The target is an ANTAR domain-containing protein from unclassified Nocardioides.

Target sequence, possibly a single domain of the protein: MTTQQRSTTVAPGGSAAVLADLAHAQQRIAQLTEALDTRGVIGRAQGIIMERYEVDEGQALEVLKRVSSQSDIPLRDIAAHLVETRRLPK

Starting nanobody (VHH), numbered sequentially along the chain: QVQLVEYGGGSVQAGGYLRLSCVASGSTSSIEKIGWYRQAPGKERELVASIVVGGVLKYADSVKGRFTISRDNAKNTVYLQMNSLKPEDTAVYYCAAKTSTNPDSFYWGQGTQVTVSS

Folding the sequences together gives this model.
Amino acid sequence: MTTQQRSTTVAPGGSAAVLADLAHAQQRIAQLTEALDTRGVIGRAQGIIMERYEVDEGQALEVLKRVSSQSDIPLRDIAAHLVETRRLPK
Amino acid sequence: QVQLVEYGGGSVQAGGYLRLSCVASGSTSSIEKIGWYRQAPGKERELVASIVVGGVLKYADSVKGRFTISRDNAKNTVYLQMNSLKPEDTAVYYCAAKTSTNPDSFYWGQGTQVTVSS
């Protein structure tokens, strides 16, 4: 609930529009934060792969993508699993 | 536990070709990286080519376009086709693998000599 109505009365048009704009902005911030978190997890997984398998940054991403495709597990979940367990799923 | 045995080394003249084979046995389904390293006298061991998990290929810059790594999973064998050989390719070539159960250590073969004469 992004509209926090401390007052029981909303001014016609103006206050409701401002509260709606705030709600939309808050939702966008949440979406961007989640995307950044996902990119961060993938980046950390790439680092593990680069060190372990002696590949560059782009090749590490390719490994994650191919493992994801081959296992039918989303890329983020492959990356998170690797970061948490230091192992790729079978 | 994985055992690796190299085949196909020998002597050739510059411009020639050789094909190396690495036969893997044991827990081969756990292999996440397998490939070739080489060590010339007085030099450090260096990566030549490898196949890593997902089927991603890696080549050293010095061999790109001349060497091709491939795998036959039915035979548990990894090949290195070496074309346009140069005297600087002279080295002992080692097959090496990393496994999912021991990802921080390599298993090494005994090595096979490749000599390229002018």

Nothing here is measured: all structures and all effects on binding are model predictions.

## Candidate 1

The binder bearing F to Y at position 106, in CDR3, is predicted to engage the target about as tightly as the starting design does. F106 only grazes the target's E54, whereas Y106 rests against it and adds a hydrogen bond. Binder CDR2 contacts with the target's Q59 and R66 are lost, which may cancel the gain. F106 stays.

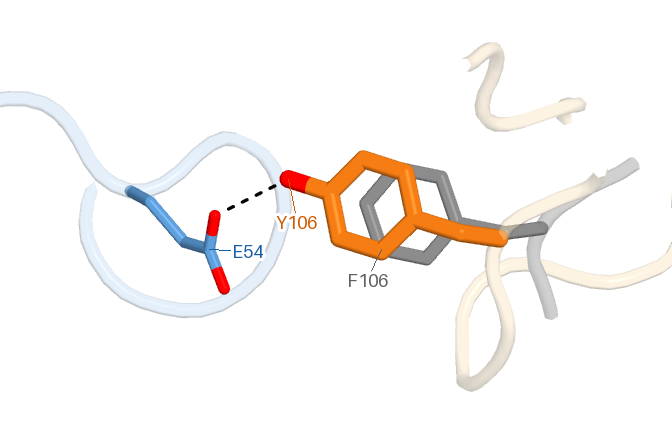
F to Y at position 106 beside E54, with the old side chain gray, the new one orange and target residues blue. These views use one predicted model apiece and draw its polar contacts as dashes; the text goes by what most predictions agree on, which may be fewer bonds.

## Candidate 2

Next to the starting design, the variant with K to N at position 58, in CDR2, is predicted to bind better. K58 makes only glancing contact with the target's E54, V55 and Q59. N58 hydrogen bonds to Q59 and the E54 backbone and lies against V55 and Q59, suggesting that a short amide fits where a long, flexible lysine does not. This becomes the best design so far.

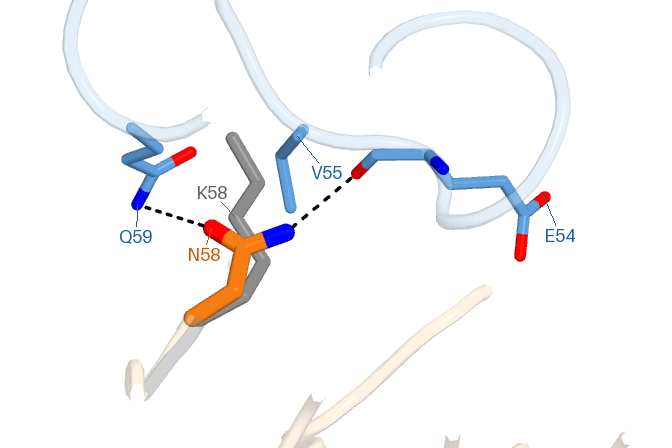
K to N at position 58, with target residues E54, V55 and Q59.

## Candidate 3

With K to R at position 33, in CDR1, the modelled interaction loses much of its strength against the best design so far. R33 keeps the lysine's salt bridge to the target's E54 and contact with Y53, but its backbone hydrogen bond moves from target Y53 to R52. These small shifts hardly explain so large a loss, though the bulkier guanidinium may fit poorly. K33 stays.

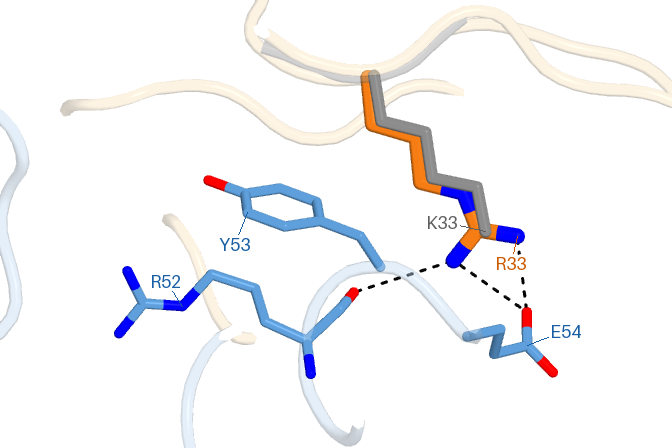
K to R at position 33, with target residues R52, Y53 and E54.

## Candidate 4

If V to P at position 52 (CDR2) and S to R at position 100 (CDR3) are applied together, binding is expected to fall sharply. The original V52 sits against the target's Y53 and V55, and the S100 backbone hydrogen bonds to target R87. The variant cannot be placed reliably. Proline might distort CDR2, or arginine might repel R87, but their effects cannot be separated. Neither is kept.

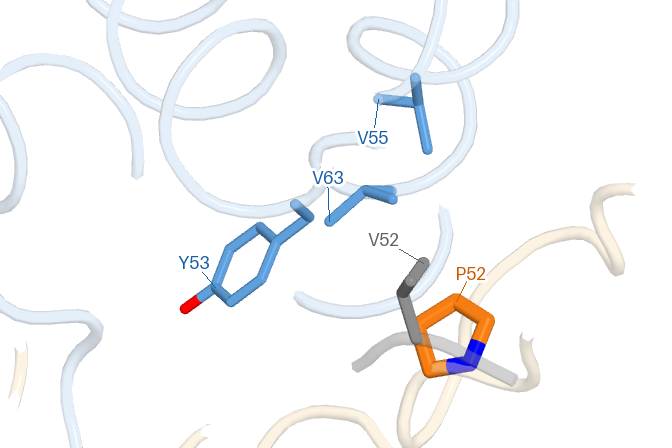
V to P at position 52, laid onto the earlier design's pose, with target residues Y53, V55 and V63.

## Candidate 5

G to T at position 54, when placed in CDR2 of the best design so far, shifts predicted binding very unfavorably. The glycine backbone hydrogen bonds to the target's R66 and Q70. Threonine presses against R66, V67 and Q70, but the Q70 bond disappears, as does the bond from binder G55 to R66. A side chain here probably keeps the loop from approaching the target helix properly, and G54 stays.

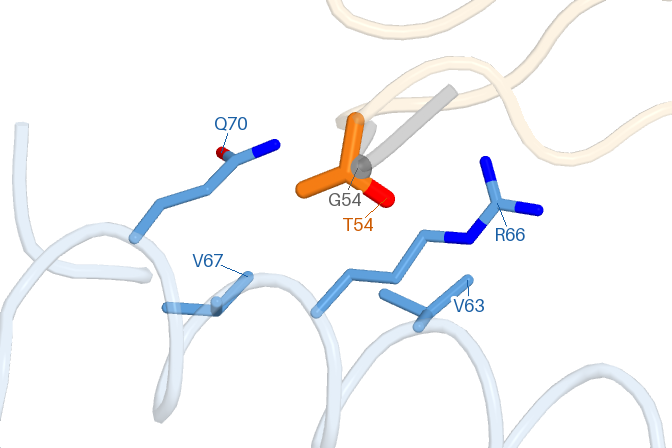
G to T at position 54, with target residues V63, R66, V67 and Q70.

## Candidate 6

F to L at position 106 probably makes little difference to predicted binding. Leucine gives up the faint contact with the target's E54, and contacts elsewhere reshuffle around target R52, Y53 and E54. With tyrosine also neutral, this position seems to contribute little. F106 stays.

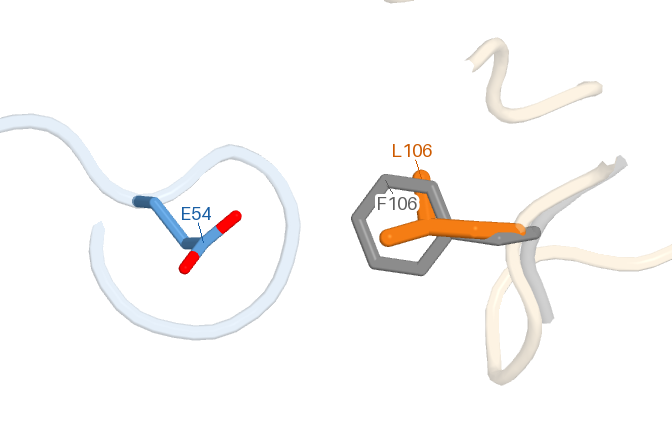
F to L at position 106, with target residue E54.

## Candidate 7

The binder bearing G to E at position 55, in CDR2, is predicted to engage the target less tightly than the best design so far does. Its backbone still hydrogen bonds to the target's R66, but the glutamate forms no salt bridge. Binder G54 loses its bond to target Q70, and binder V52 and Y37 lose some packing. The loop may need glycine's flexibility here, and G55 stays.

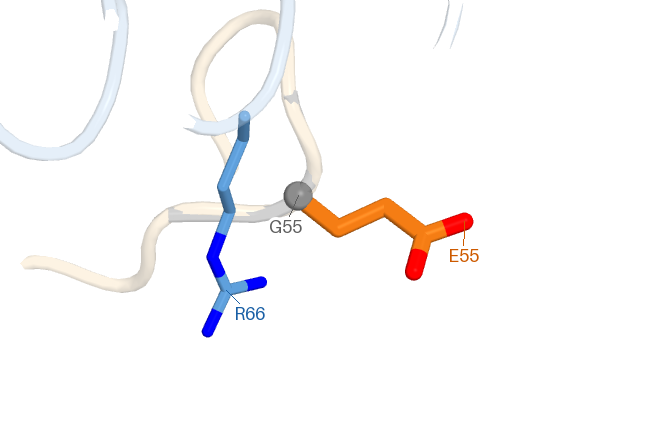
G to E at position 55, with target residue R66.

## Candidate 8

Next to the best design so far, the variant with E to F at position 32, in CDR1, is predicted to bind far worse. E32 lies against the target's Y53 and hydrogen bonds to it. With phenylalanine, no dependable binding arrangement emerges, perhaps because the ring is too bulky for the site. The mutation is dropped.

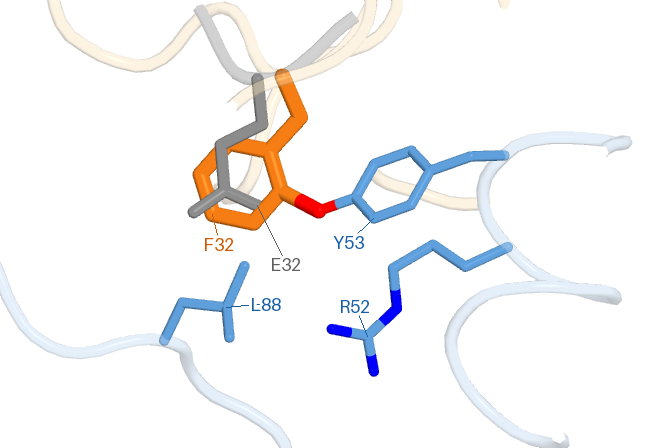
E to F at position 32, with target residues R52, Y53 and L88.

## Candidate 9

With V to W at position 52 and K to D at position 98 (CDR3), the computed interaction loses a great deal of strength. Binder V52 nestles against the target's Y53 and V55, while K98 lies along target R52 and hydrogen bonds to its backbone. The variant's position on the target is uncertain. Tryptophan may be too large, or aspartate too short and unable to donate that bond. Neither is isolated, and both are dropped.

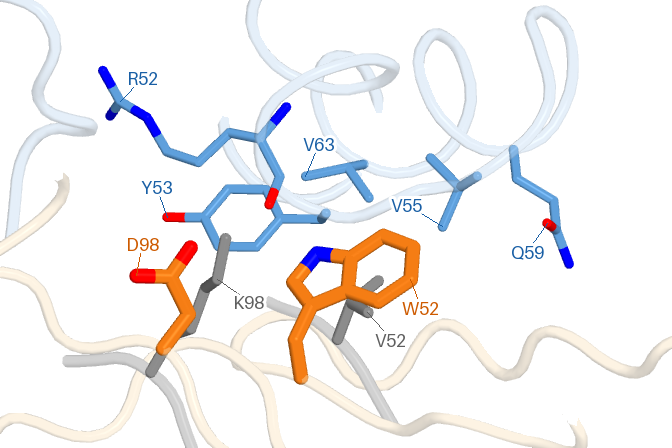
V to W at position 52 and K to D at position 98, with target residues R52, Y53, V55, Q59 and V63.

## Candidate 10

If T to N at position 101, in CDR3, is applied, binding is expected to stay about flat. Both residues merely brush the target's R87, so exchanging one small polar side chain for another seems to matter little. T101 stays.

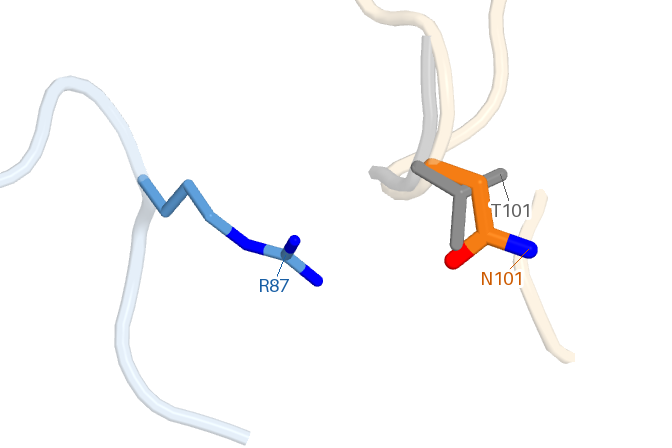
T to N at position 101, with target residue R87.

## Candidate 11

V to T at position 53, in CDR2, shifts predicted binding unfavorably. Valine touches the target's Y53 and L88, while threonine keeps only Y53. The salt bridge from binder D104 to target R52 also goes. Since the two side chains are similar in shape, the likely cause is a hydroxyl placed in a hydrophobic patch. V53 stays.

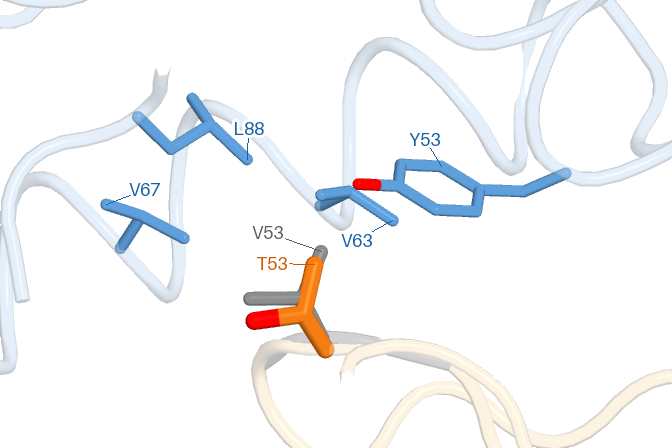
V to T at position 53, with target residues Y53, V63, V67 and L88.

## Candidate 12

Together, E to N at position 32 and S to N at position 100 probably improve binding, according to the model. N32 preserves the glutamate's hydrogen bond and packing with the target's Y53. N100 bonds to the backbone of target L88, while binder T101 takes over the R87 bond formerly made by S100. Binder V53 moves from target Y53 to V67. Better anchoring of CDR3 may help, but neither mutation can be credited alone. Both enter the best design so far.

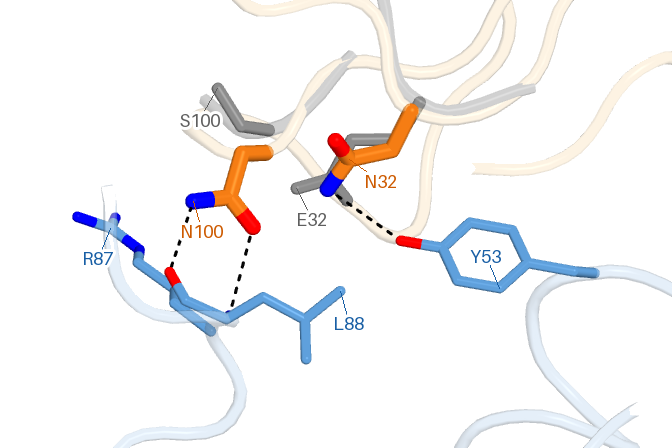
E to N at position 32 and S to N at position 100, with target residues Y53, R87 and L88.

## Candidate 13

The binder bearing N to K at position 58 and N to A at position 100 is predicted to engage the target less tightly than the best design so far does. Lysine forfeits the hydrogen bonds to the target's E54 backbone and Q59, and alanine cannot make the one to the L88 backbone. The loss agrees with candidate 2, so it does not establish how much position 100 matters. Both asparagines stay.

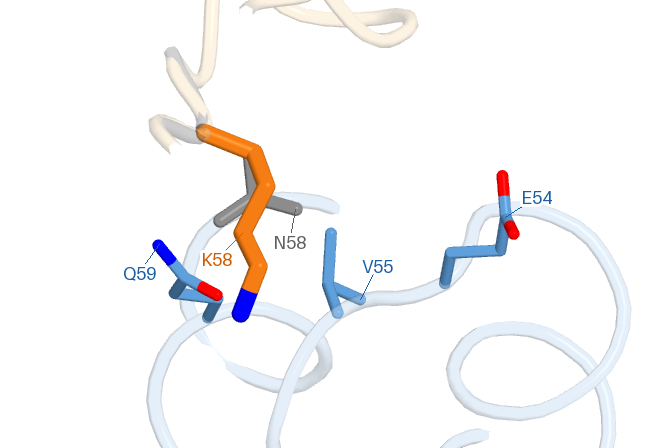
N to K at position 58, with target residues E54, V55 and Q59.

## Candidate 14

Next to the best design so far, the variant with S to T at position 105, in CDR3, is predicted to bind about equally well. Neither residue makes lasting contact with the target, so the added methyl group presumably has nothing to act on. S105 stays.

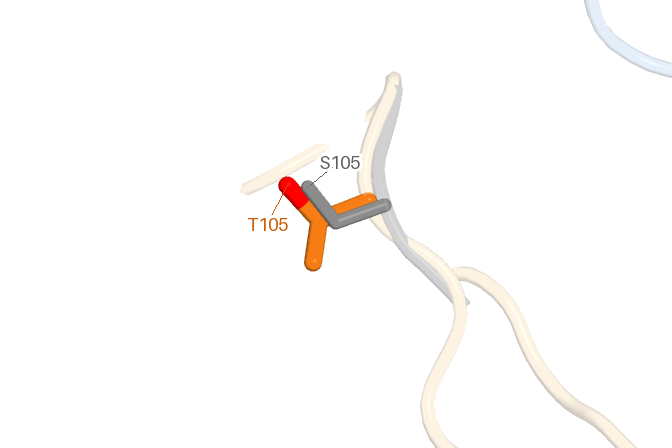
S to T at position 105, with no target residue close enough to be drawn.

## Candidate 15

With G to H at position 55, the modelled interaction becomes far weaker. The glycine backbone hydrogen bonds to the target's R66, but the histidine variant has no trustworthy placement. Taken with the glutamate result, this suggests that the loop accommodates a side chain here poorly. G55 stays.

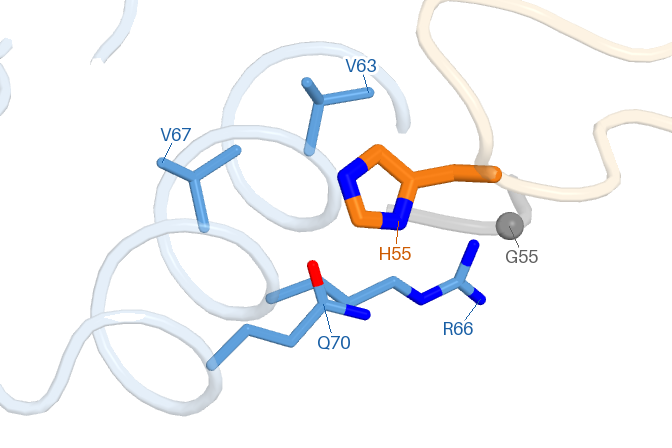
G to H at position 55, with target residues V63, R66, V67 and Q70.

## Candidate 16

If K to M at position 33 is applied, binding is expected to go up. Methionine stays against the target's Y53 but gives up the lysine's bond to the Y53 backbone and salt bridge to E54. Binder N32 also loses its hydrogen bond, while framework L47 now meets target E54 and binder K98 meets target Y53. Given the arginine result, a slim, uncharged chain may suit this spot because it covers the ring without burying a charge. M33 joins the best design so far.

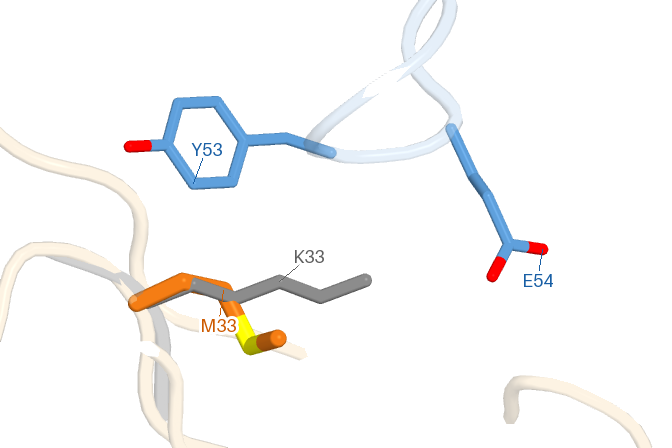
K to M at position 33, with target residues Y53 and E54.

## Candidate 17

N to D at position 32 shifts predicted binding unfavorably. Aspartate keeps the asparagine's contact with the target's Y53 and adds a hydrogen bond to it. However, binder V52, K98 and N100 lose their contacts with target V63, Y53 and L88, respectively. The local gain seems to come at the expense of the wider fit, and N32 stays.

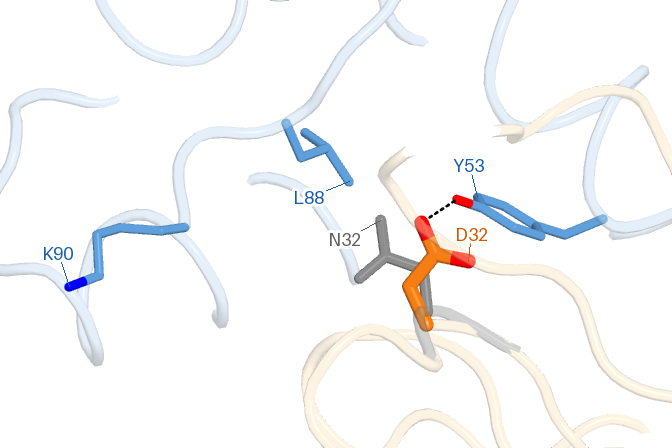
N to D at position 32, with target residues Y53, L88 and K90.

## Candidate 18

G to N at position 54 with V to P at position 56, both in CDR2, probably impairs binding severely in the model. N54 loses the glycine's backbone bonds to the target's R66 and Q70. P56 keeps the valine's contacts with target E62 and V63 but exchanges R66 for Q59. Binder G55 and N58 also lose bonds to target R66 and Q59. Either mutation could reshape the loop, and neither is kept.

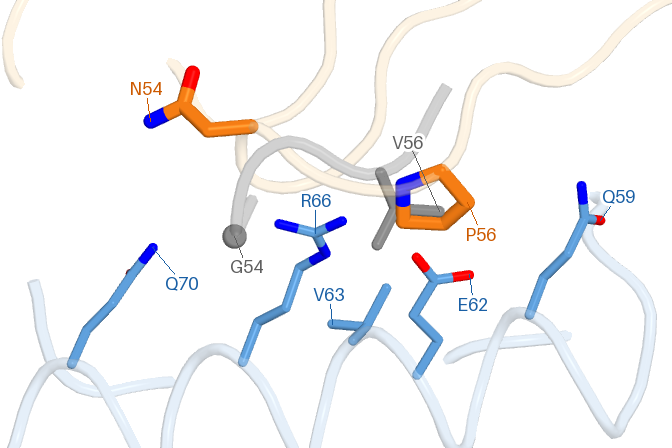
G to N at position 54 and V to P at position 56, with target residues Q59, E62, V63, R66 and Q70.

## The final design

The best design overall is candidate 16, carrying E to N at position 32, K to M at position 33, K to N at position 58 and S to N at position 100. It is predicted to bind far better than the starting design, with a confidently modelled interface.

Final sequence: QVQLVEYGGGSVQAGGYLRLSCVASGSTSSINMIGWYRQAPGKERELVASIVVGGVLNYADSVKGRFTISRDNAKNTVYLQMNSLKPEDTAVYYCAAKTNTNPDSFYWGQGTQVTVSS

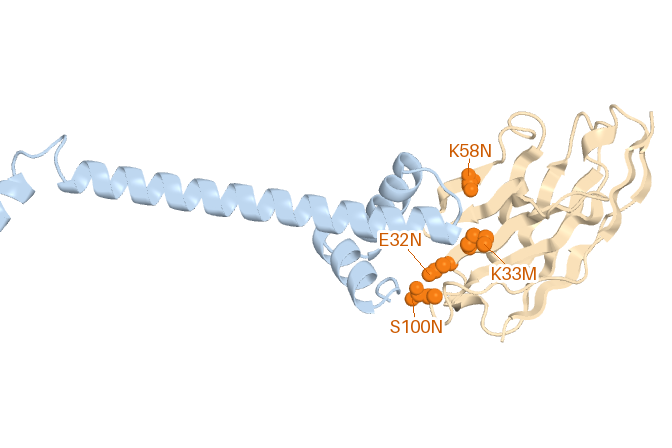
The final complex, with the target pale blue, the binder pale orange and side chains that differ from the start as orange spheres.

## What the target wants

The predictions favor a CDR2 that lies close against the target helix running from Q59 to Q70. That means glycines at binder positions 54 and 55, whose backbones reach target R66 and Q70, flanked by compact hydrophobic valines at 52, 53 and 56. Asparagine at 58 supplies hydrogen bonds to target Q59 and the E54 backbone.

Around the target's Y53, the predictions favor uncharged side chains of modest bulk: methionine at binder position 33 and asparagine at 32. In CDR3, K98, P103 and D104 hold target R52, while N100 and T101 reach L88 and R87, although the benefit of N100 is never isolated. Binder positions 101, 105 and 106 tolerate the conservative changes tried.

The predictions argue against side chains at binder positions 54 and 55, a polar group at 53, arginine at 33, lysine at 58, and phenylalanine or aspartate at 32. Proline or tryptophan at 52 and proline at 56 are suspect, but appear only in paired mutations. Throughout, an added contact is a poor guide to predicted binding unless the surrounding fit survives.